Engineer: The target is an EF hand domain-containing protein from Mycobacteriales, possibly just one domain of it.

Target sequence: MGAFTVAEAKAVFQKVDVSGDGYITLEEYAKAVEAYGFSSESAKESALAILARTDLDGDKRISLEEFLTLVS

Starting binder sequence: SHRNRRLLRNLKKLRRLVESGKEPPYILMAIFMGHFEVARSFKRVDESVFDEMNRILDALERNYPGFDTSLIKAFKANIRRLRAAN

This is the structural model for those sequences.
């Protein structure tokens, strides 16, 4: 993944990270998905799929580093 | 399968949002990434799901010409890899 791709993924992360604390919670992601007309079930399914791939310590949050693994 | 059909319906909804040109493209990309991970969790992914994911990426390129193409290219490669392993 090149430097431009990392910057792009960071921009995506920052739009979802409403709290600005460097982590996306399951709730933040699901709320973002729901806001665009997806069902709560679908939003939760998407959030859990990301966490299952990225959440190594089980804290139900996605760091920027973990989020970057999704683009590789 | 019913999971594949539901995912396809959600992907078509996302494509319509992208085609509207009205929504913030980085948020639409974040939503796309979640749906890609849902597909990755399936034992088998229908070809129509792969086709729709590619259509969304094409629509992002077309409807948001200022949107960075490197991320789109990265996900087109990710779709190819998932399809090959399917």
């Amino acid at each position: 993944m090149g430097a431009f791709t990392v910057a792009e993924a960071k921009a995506v992360f920052q739009k979802v990270d409403v709290s600005g604390d460097g982590y996306i919670t399951l709730e933040e992601y699901a709320k973002a998905v729901e806001a665009y007309g997806f069902s709560s079930e679908s939003a939760k399914e998407s959030a859990l799929a990301i966490l299952a791939r990225t959440d190594l310590d089980g804290d139900k949050r996605i760091s920027l580093e973990e989020f970057l693994t999704l683009v590789s | 399968s019913h999971r594949n059909r539901r995912l396809l319906r959600n992907l078509k909804k996302l494509r319509r949002l992208v085609e509207s040109g009205k929504e913030p493209p980085y948020i639409l990309m974040a939503i796309f990434m979640g749906h890609f991970e849902v597909a990755r969790s399936f034992k088998r992914v229908d070809e129509s799901v792969f086709d729709e994911m590619n259509r969304i990426l094409d629509a992002l390129e077309r409807n948001y010409p200022g949107f960075d193409t490197s991320l789109i290219k990265a996900f087109k490669a990710n779709i190819r890899r998932l399809r090959a392993a399917n």

Analyst: All structures and binding outcomes here are predictions, with no experiment behind them.

Engineer: Is the binder improved by p.Ile27Leu?

Analyst: It appears not; predicted binding worsens. Ile27, in the binder's second helix, rests against the target's Lys15 and Tyr36. Leucine keeps only Tyr36, which also trades its contact with binder Pro24 for one with Leu17. Isoleucine's branch near the backbone probably fits this spot better, so the starting design remains the parent.

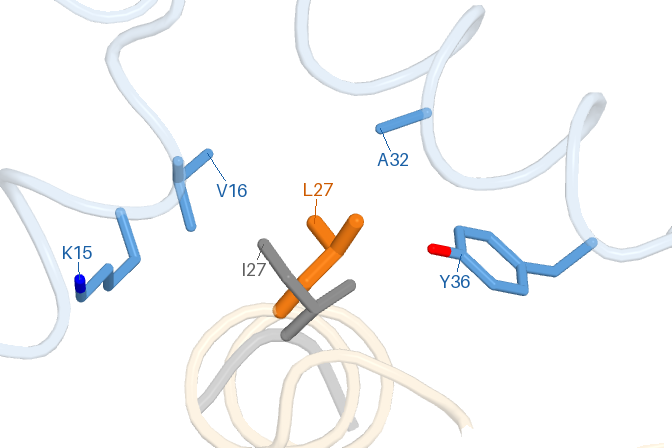
The p.Ile27Leu change near target Lys15 and Tyr36, with the old side chain gray, the new one orange and target residues blue. The close-ups each come from a single predicted structure, whose polar contacts are dashed; a bond that most other predictions lack is treated as absent in the text.

Engineer: Does the p.Phe75Tyr variant bind more tightly than the parent?

Analyst: Yes, it is predicted to. Phe75, in the binder's fourth helix, lies against target Val71. Tyrosine preserves that contact and adds a hydrogen bond to the backbone of target Leu70. The added hydroxyl likely explains the gain, since it supplies a polar anchor without sacrificing the ring. This variant becomes the parent.

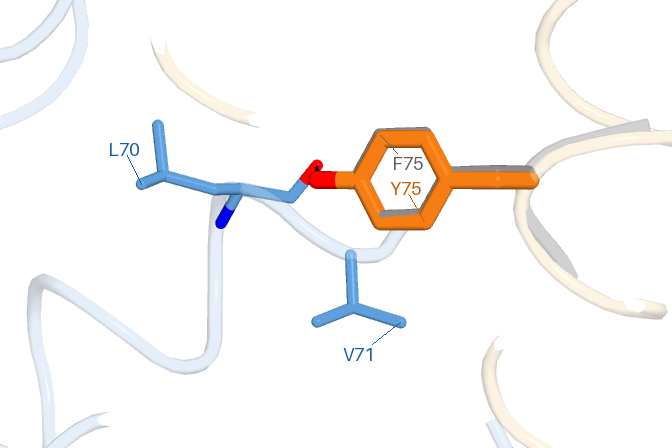
The p.Phe75Tyr change beside target Leu70 and Val71.

Engineer: Does p.Leu17Met tend to improve or spoil binding?

Analyst: Neither, in the predictions. Leu17, in the binder's first helix, touches target Phe38, and the more flexible methionine reaches Tyr36 as well. Elsewhere, binder Ser70 exchanges packing against target Phe4 for a hydrogen bond to Thr5. Either hydrophobic side chain seems adequate, and the parent keeps leucine.

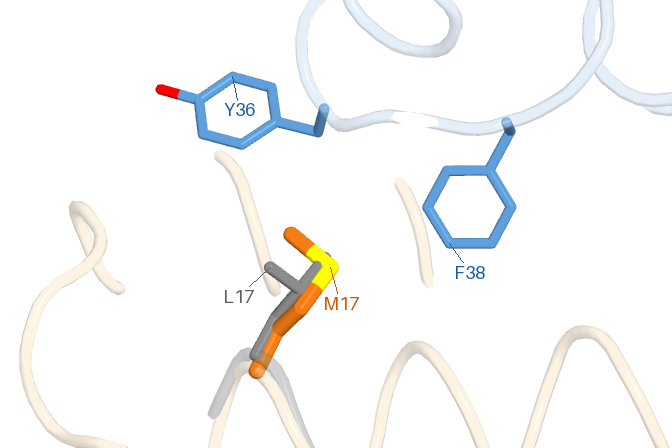
The p.Leu17Met change beside target Tyr36 and Phe38.

Engineer: Could p.Asn10Tyr together with p.Gly34Asn boost affinity?

Analyst: No, predicted binding falls sharply. In the parent, Asn10 on the first helix touches target Phe38 and hydrogen bonds to Ser42, while Gly34 on the second makes a backbone hydrogen bond to target Tyr29. The variant has no reliable placement on the target, so its contacts are unknown. Both changes add bulk and could crowd the interface, but this round cannot separate them. Both are dropped.

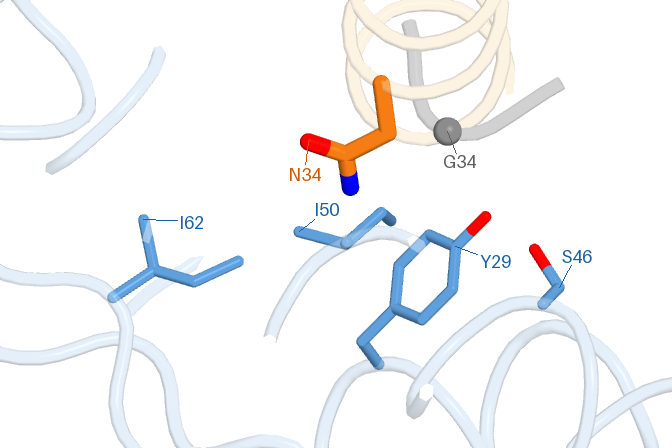
The p.Gly34Asn change near target Tyr29, Ser46, Ile50 and Ile62.

Engineer: Assume p.Glu23Asp is introduced. Is binding predicted to drop?

Analyst: No, it is predicted to stay level. This binder loop residue touches target Tyr36 as either glutamate or the shorter aspartate, so the extra length seems unimportant. Binder Leu14 also settles against target Phe38, with no evident benefit. The parent stands.

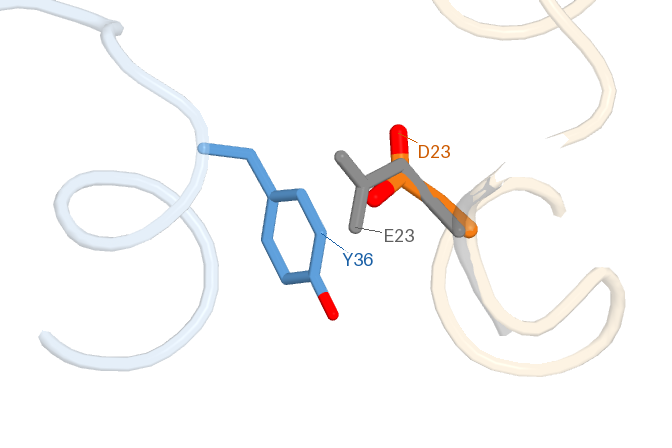
The p.Glu23Asp change beside target Tyr36.

Engineer: Does p.Arg6Lys help or hurt?

Analyst: Neither, as modelled. In the parent, Arg6 on the first helix forms a salt bridge with target Glu45; lysine pairs with both Glu41 and Glu45. Either positive side chain appears to suit this acidic patch, and arginine stays for this round.

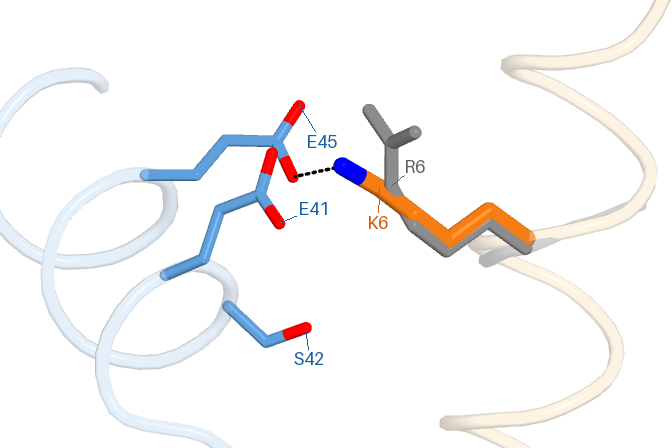
The p.Arg6Lys change near target Glu41, Ser42 and Glu45.

Engineer: Is the binder improved by p.Gly34Phe?

Analyst: It appears not; predicted binding is far worse. Where Gly34 lets the binder's backbone hydrogen bond to target Tyr29, phenylalanine leaves no dependable bound structure. The helix probably lies too close to the target to admit a ring. Crowding would also fit the earlier variant carrying asparagine here, although that had a second change. Glycine is retained.

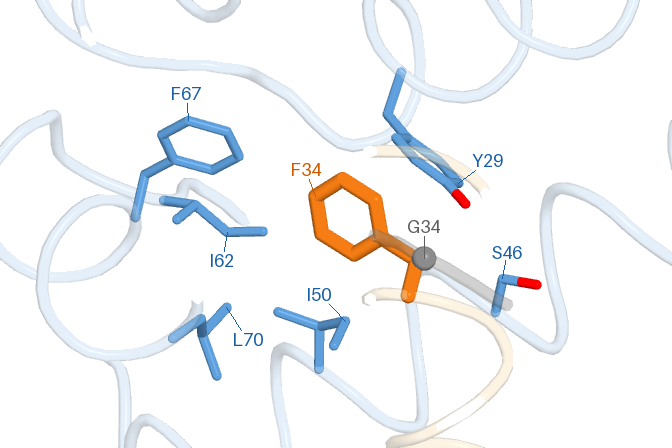
The p.Gly34Phe change among target Tyr29, Ser46, Ile50, Ile62, Phe67 and Leu70.

Engineer: Does the p.Leu71Phe variant hold the target more tightly than the parent?

Analyst: No, its computed binding is weaker. Binder Leu71, in the fourth helix, nestles against target Glu8 and Val71 and makes a backbone hydrogen bond to Glu8. Phenylalanine only grazes Val71, and binder Ile27 loses its contact with target Lys15. The rigid ring probably fits poorly despite being hydrophobic, so it is not kept.

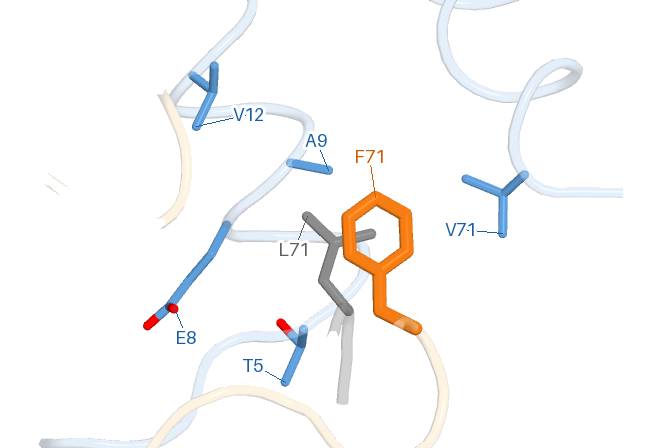
The p.Leu71Phe change near target Glu8, Ala9, Val12 and Val71.

Engineer: And does p.Leu71Arg tend to improve or spoil binding?

Analyst: It spoils predicted binding badly. Leucine's contacts with target Glu8 and Val71 give way to a complex too uncertain to interpret. Arginine might seem a natural partner for Glu8, but taken with phenylalanine, the result suggests that this site favors a compact aliphatic side chain. Leucine stays.

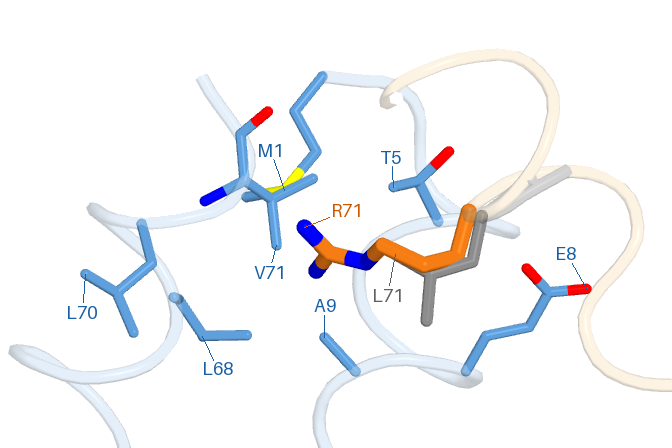
The p.Leu71Arg variant laid onto the parent's pose, near target Thr5, Glu8, Ala9 and Val71.

Engineer: Could p.Leu14Trp strengthen binding?

Analyst: No, it is expected to weaken it greatly. Leu14, in the binder's first helix, only brushes target Phe38. Tryptophan makes fuller contact, but binder Leu17 and Ile31 both lose theirs with that ring, even as Ile31 gains a backbone hydrogen bond to target Tyr29. The large side chain seems to displace more useful packing than it provides, and it is dropped.

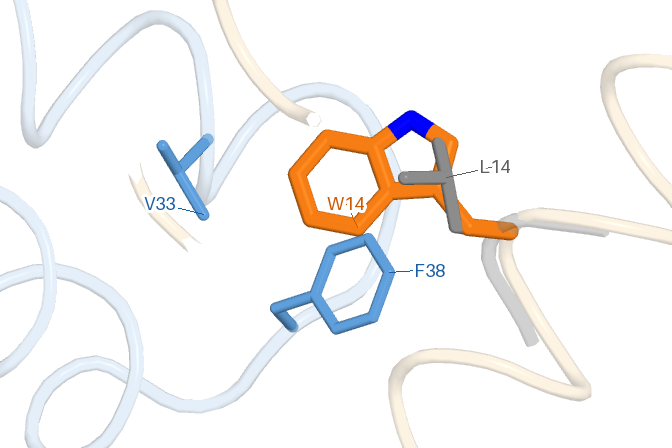
The p.Leu14Trp change beside target Val33 and Phe38.

Engineer: Assume p.Arg6Lys and p.Phe67Lys are introduced together. Is binding predicted to drop?

Analyst: No, it is predicted to rise. Lys6 again bridges target Glu41 and Glu45, where arginine pairs only with Glu45, and binder Leu14 gains contact with target Phe38. Binder position 67, in a loop, has no consistent target contact before or after. Since p.Arg6Lys alone is neutral, the gain likely involves p.Phe67Lys or the combination, but the contacts do not explain it. Both enter the parent.

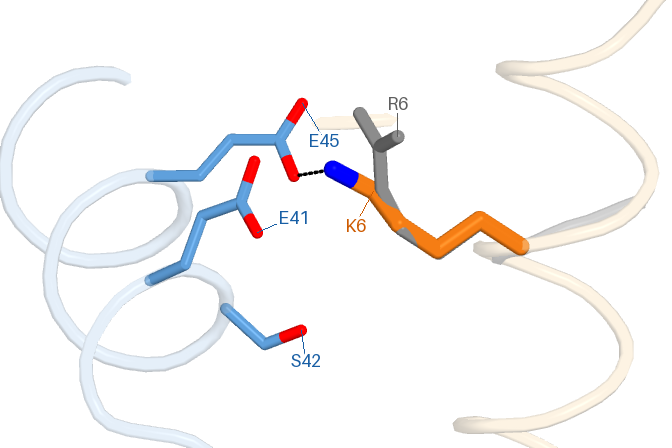
The p.Arg6Lys change of this pair, near target Glu41, Ser42 and Glu45.

Engineer: Does p.Asp68Leu help or hurt?

Analyst: It helps, according to the prediction. Asp68, in the binder's fourth helix, presses against target Glu8, putting negative charges together. Leucine only lightly touches Glu8 and Val12, and binder Leu14 slips off target Phe38. With so little new packing, relief of repulsion is the likeliest explanation. This becomes the parent.

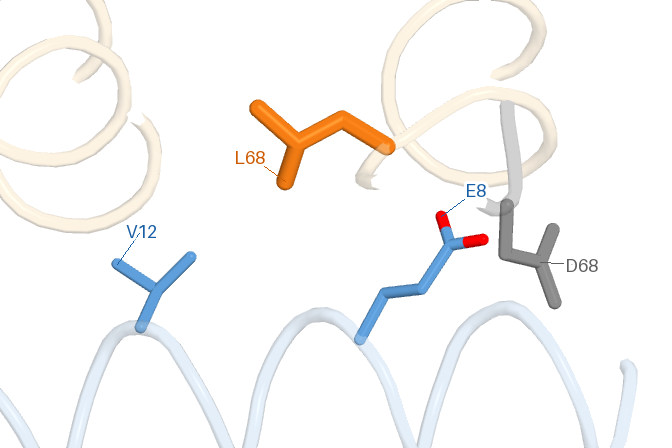
The p.Asp68Leu change near target Glu8 and Val12, with the old binder laid onto the new pose.

Engineer: Is the binder improved by p.Lys67Glu?

Analyst: It appears not; predicted binding is essentially unchanged. In this parent, binder Lys67 makes only glancing contact with target Glu8, as does glutamate. Tolerating a charge reversal suggests that the earlier gain does not depend on a positive charge here. Lysine remains.

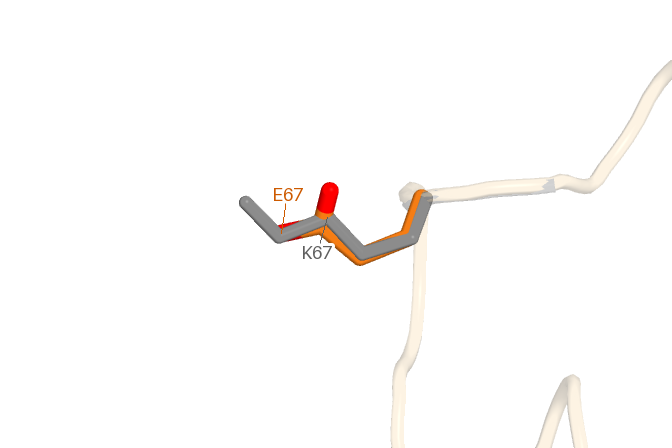
The p.Lys67Glu change, with no target residue close enough to be drawn.

Engineer: Does the p.Arg40Tyr variant bind more tightly than the parent?

Analyst: No, modelled binding is about the same. Arg40, in the binder's second helix, lies against the similarly charged target Arg53. Tyrosine keeps the contact and removes the charge, yet gains nothing clear, so this pairing apparently costs little. The parent is unchanged.

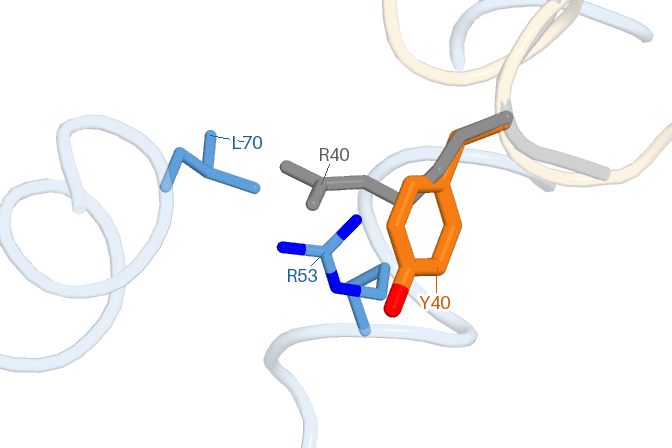
The p.Arg40Tyr change near target Arg53 and Leu70.

Engineer: Does p.Arg40Lys tend to improve or spoil binding?

Analyst: It seems to do neither in the predictions. Lysine keeps a positive charge near target Arg53 but loses arginine's packing against it. Together with tyrosine, this suggests that neither the charge nor the packing matters much here. Arginine stays.

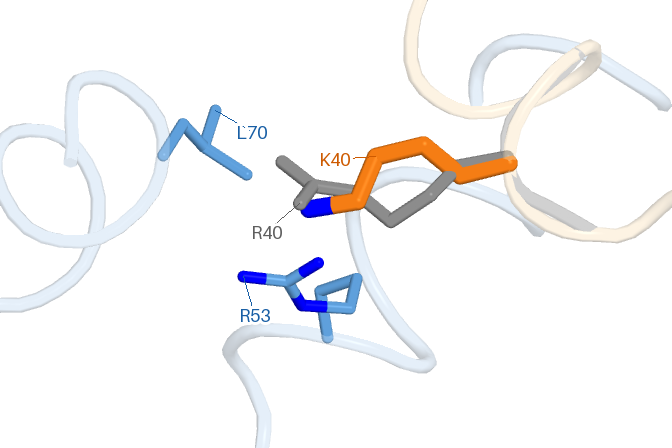
The p.Arg40Lys change near target Arg53 and Leu70.

Engineer: Could p.Lys22Glu with p.Pro24Asp boost affinity?

Analyst: No, predicted binding stays level. Both sit in the binder loop before the second helix, and position 22 has no lasting target contact either way. Pro24 rests on target Tyr36, whereas aspartate contacts target Lys15 and forms a salt bridge with it. Binder Leu17 and Leu28 pick up contacts with Tyr36. Gains and losses may cancel, and neither change is carried forward.

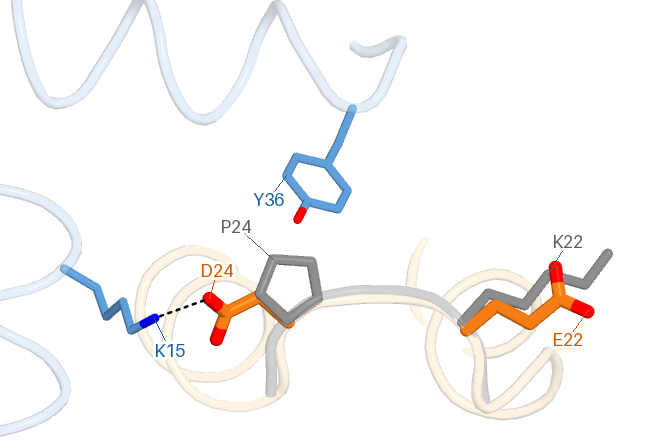
The p.Pro24Asp and p.Lys22Glu changes, with target Lys15 and Tyr36.

Engineer: Assume p.Glu37Met is introduced. Is binding predicted to drop?

Analyst: No, it is predicted to hold steady. Glu37, in the binder's second helix, fits against target Ala49, Ile50, Arg53 and Leu70 and forms a salt bridge with Arg53. Methionine keeps that packing without the bridge, while binder Tyr75 loses contact with target Val71. A better hydrophobic match may offset those losses. The parent keeps glutamate.

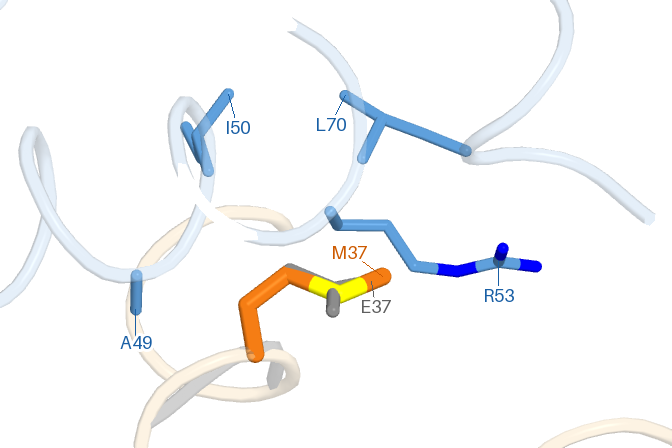
The p.Glu37Met change among target Ala49, Ile50, Arg53 and Leu70.

Engineer: Which design is best overall?

Analyst: The one carrying p.Arg6Lys, p.Phe67Lys, p.Asp68Leu and p.Phe75Tyr. Its modelled interface is confident, and it is predicted to bind far better than the starting design.

Its sequence is: SHRNRKLLRNLKKLRRLVESGKEPPYILMAIFMGHFEVARSFKRVDESVFDEMNRILDALERNYPGKLTSLIKAYKANIRRLRAAN

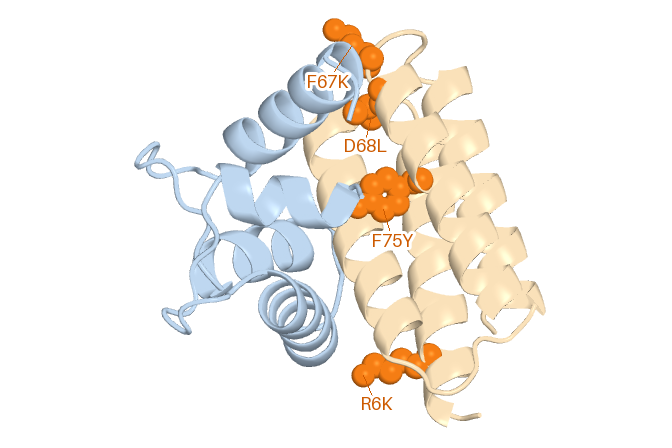
The whole final complex, with the target pale blue, the binder pale orange and side chains that differ from the start as orange spheres.

Engineer: What does this target want from a binder?

Analyst: The predictions favor a closely fitting second helix, with glycine at binder position 34 against target Tyr29 and isoleucine at 27 against Lys15 and Tyr36. Binder Tyr26, Met29, Ile31 and Met33 extend this largely hydrophobic surface, though no round varies them. On the first helix, leucine or methionine at 17 covers target Phe38, and either arginine or lysine at 6 suits the acidic Glu41 and Glu45.

On the fourth helix, the predictions favor leucine at 71, tyrosine at 75 to hydrogen bond with the target's backbone, and uncharged leucine over aspartate at 68, beside target Glu8. Binder positions 23, 37 and 40 tolerate the alternatives tried, and either charge serves at 67. The things to avoid are bulky side chains at 14 and 34, a ring or arginine at 71, and even the modest reshaping to leucine at 27. Extra contacts alone promise little, especially when they come at the expense of neighboring packing.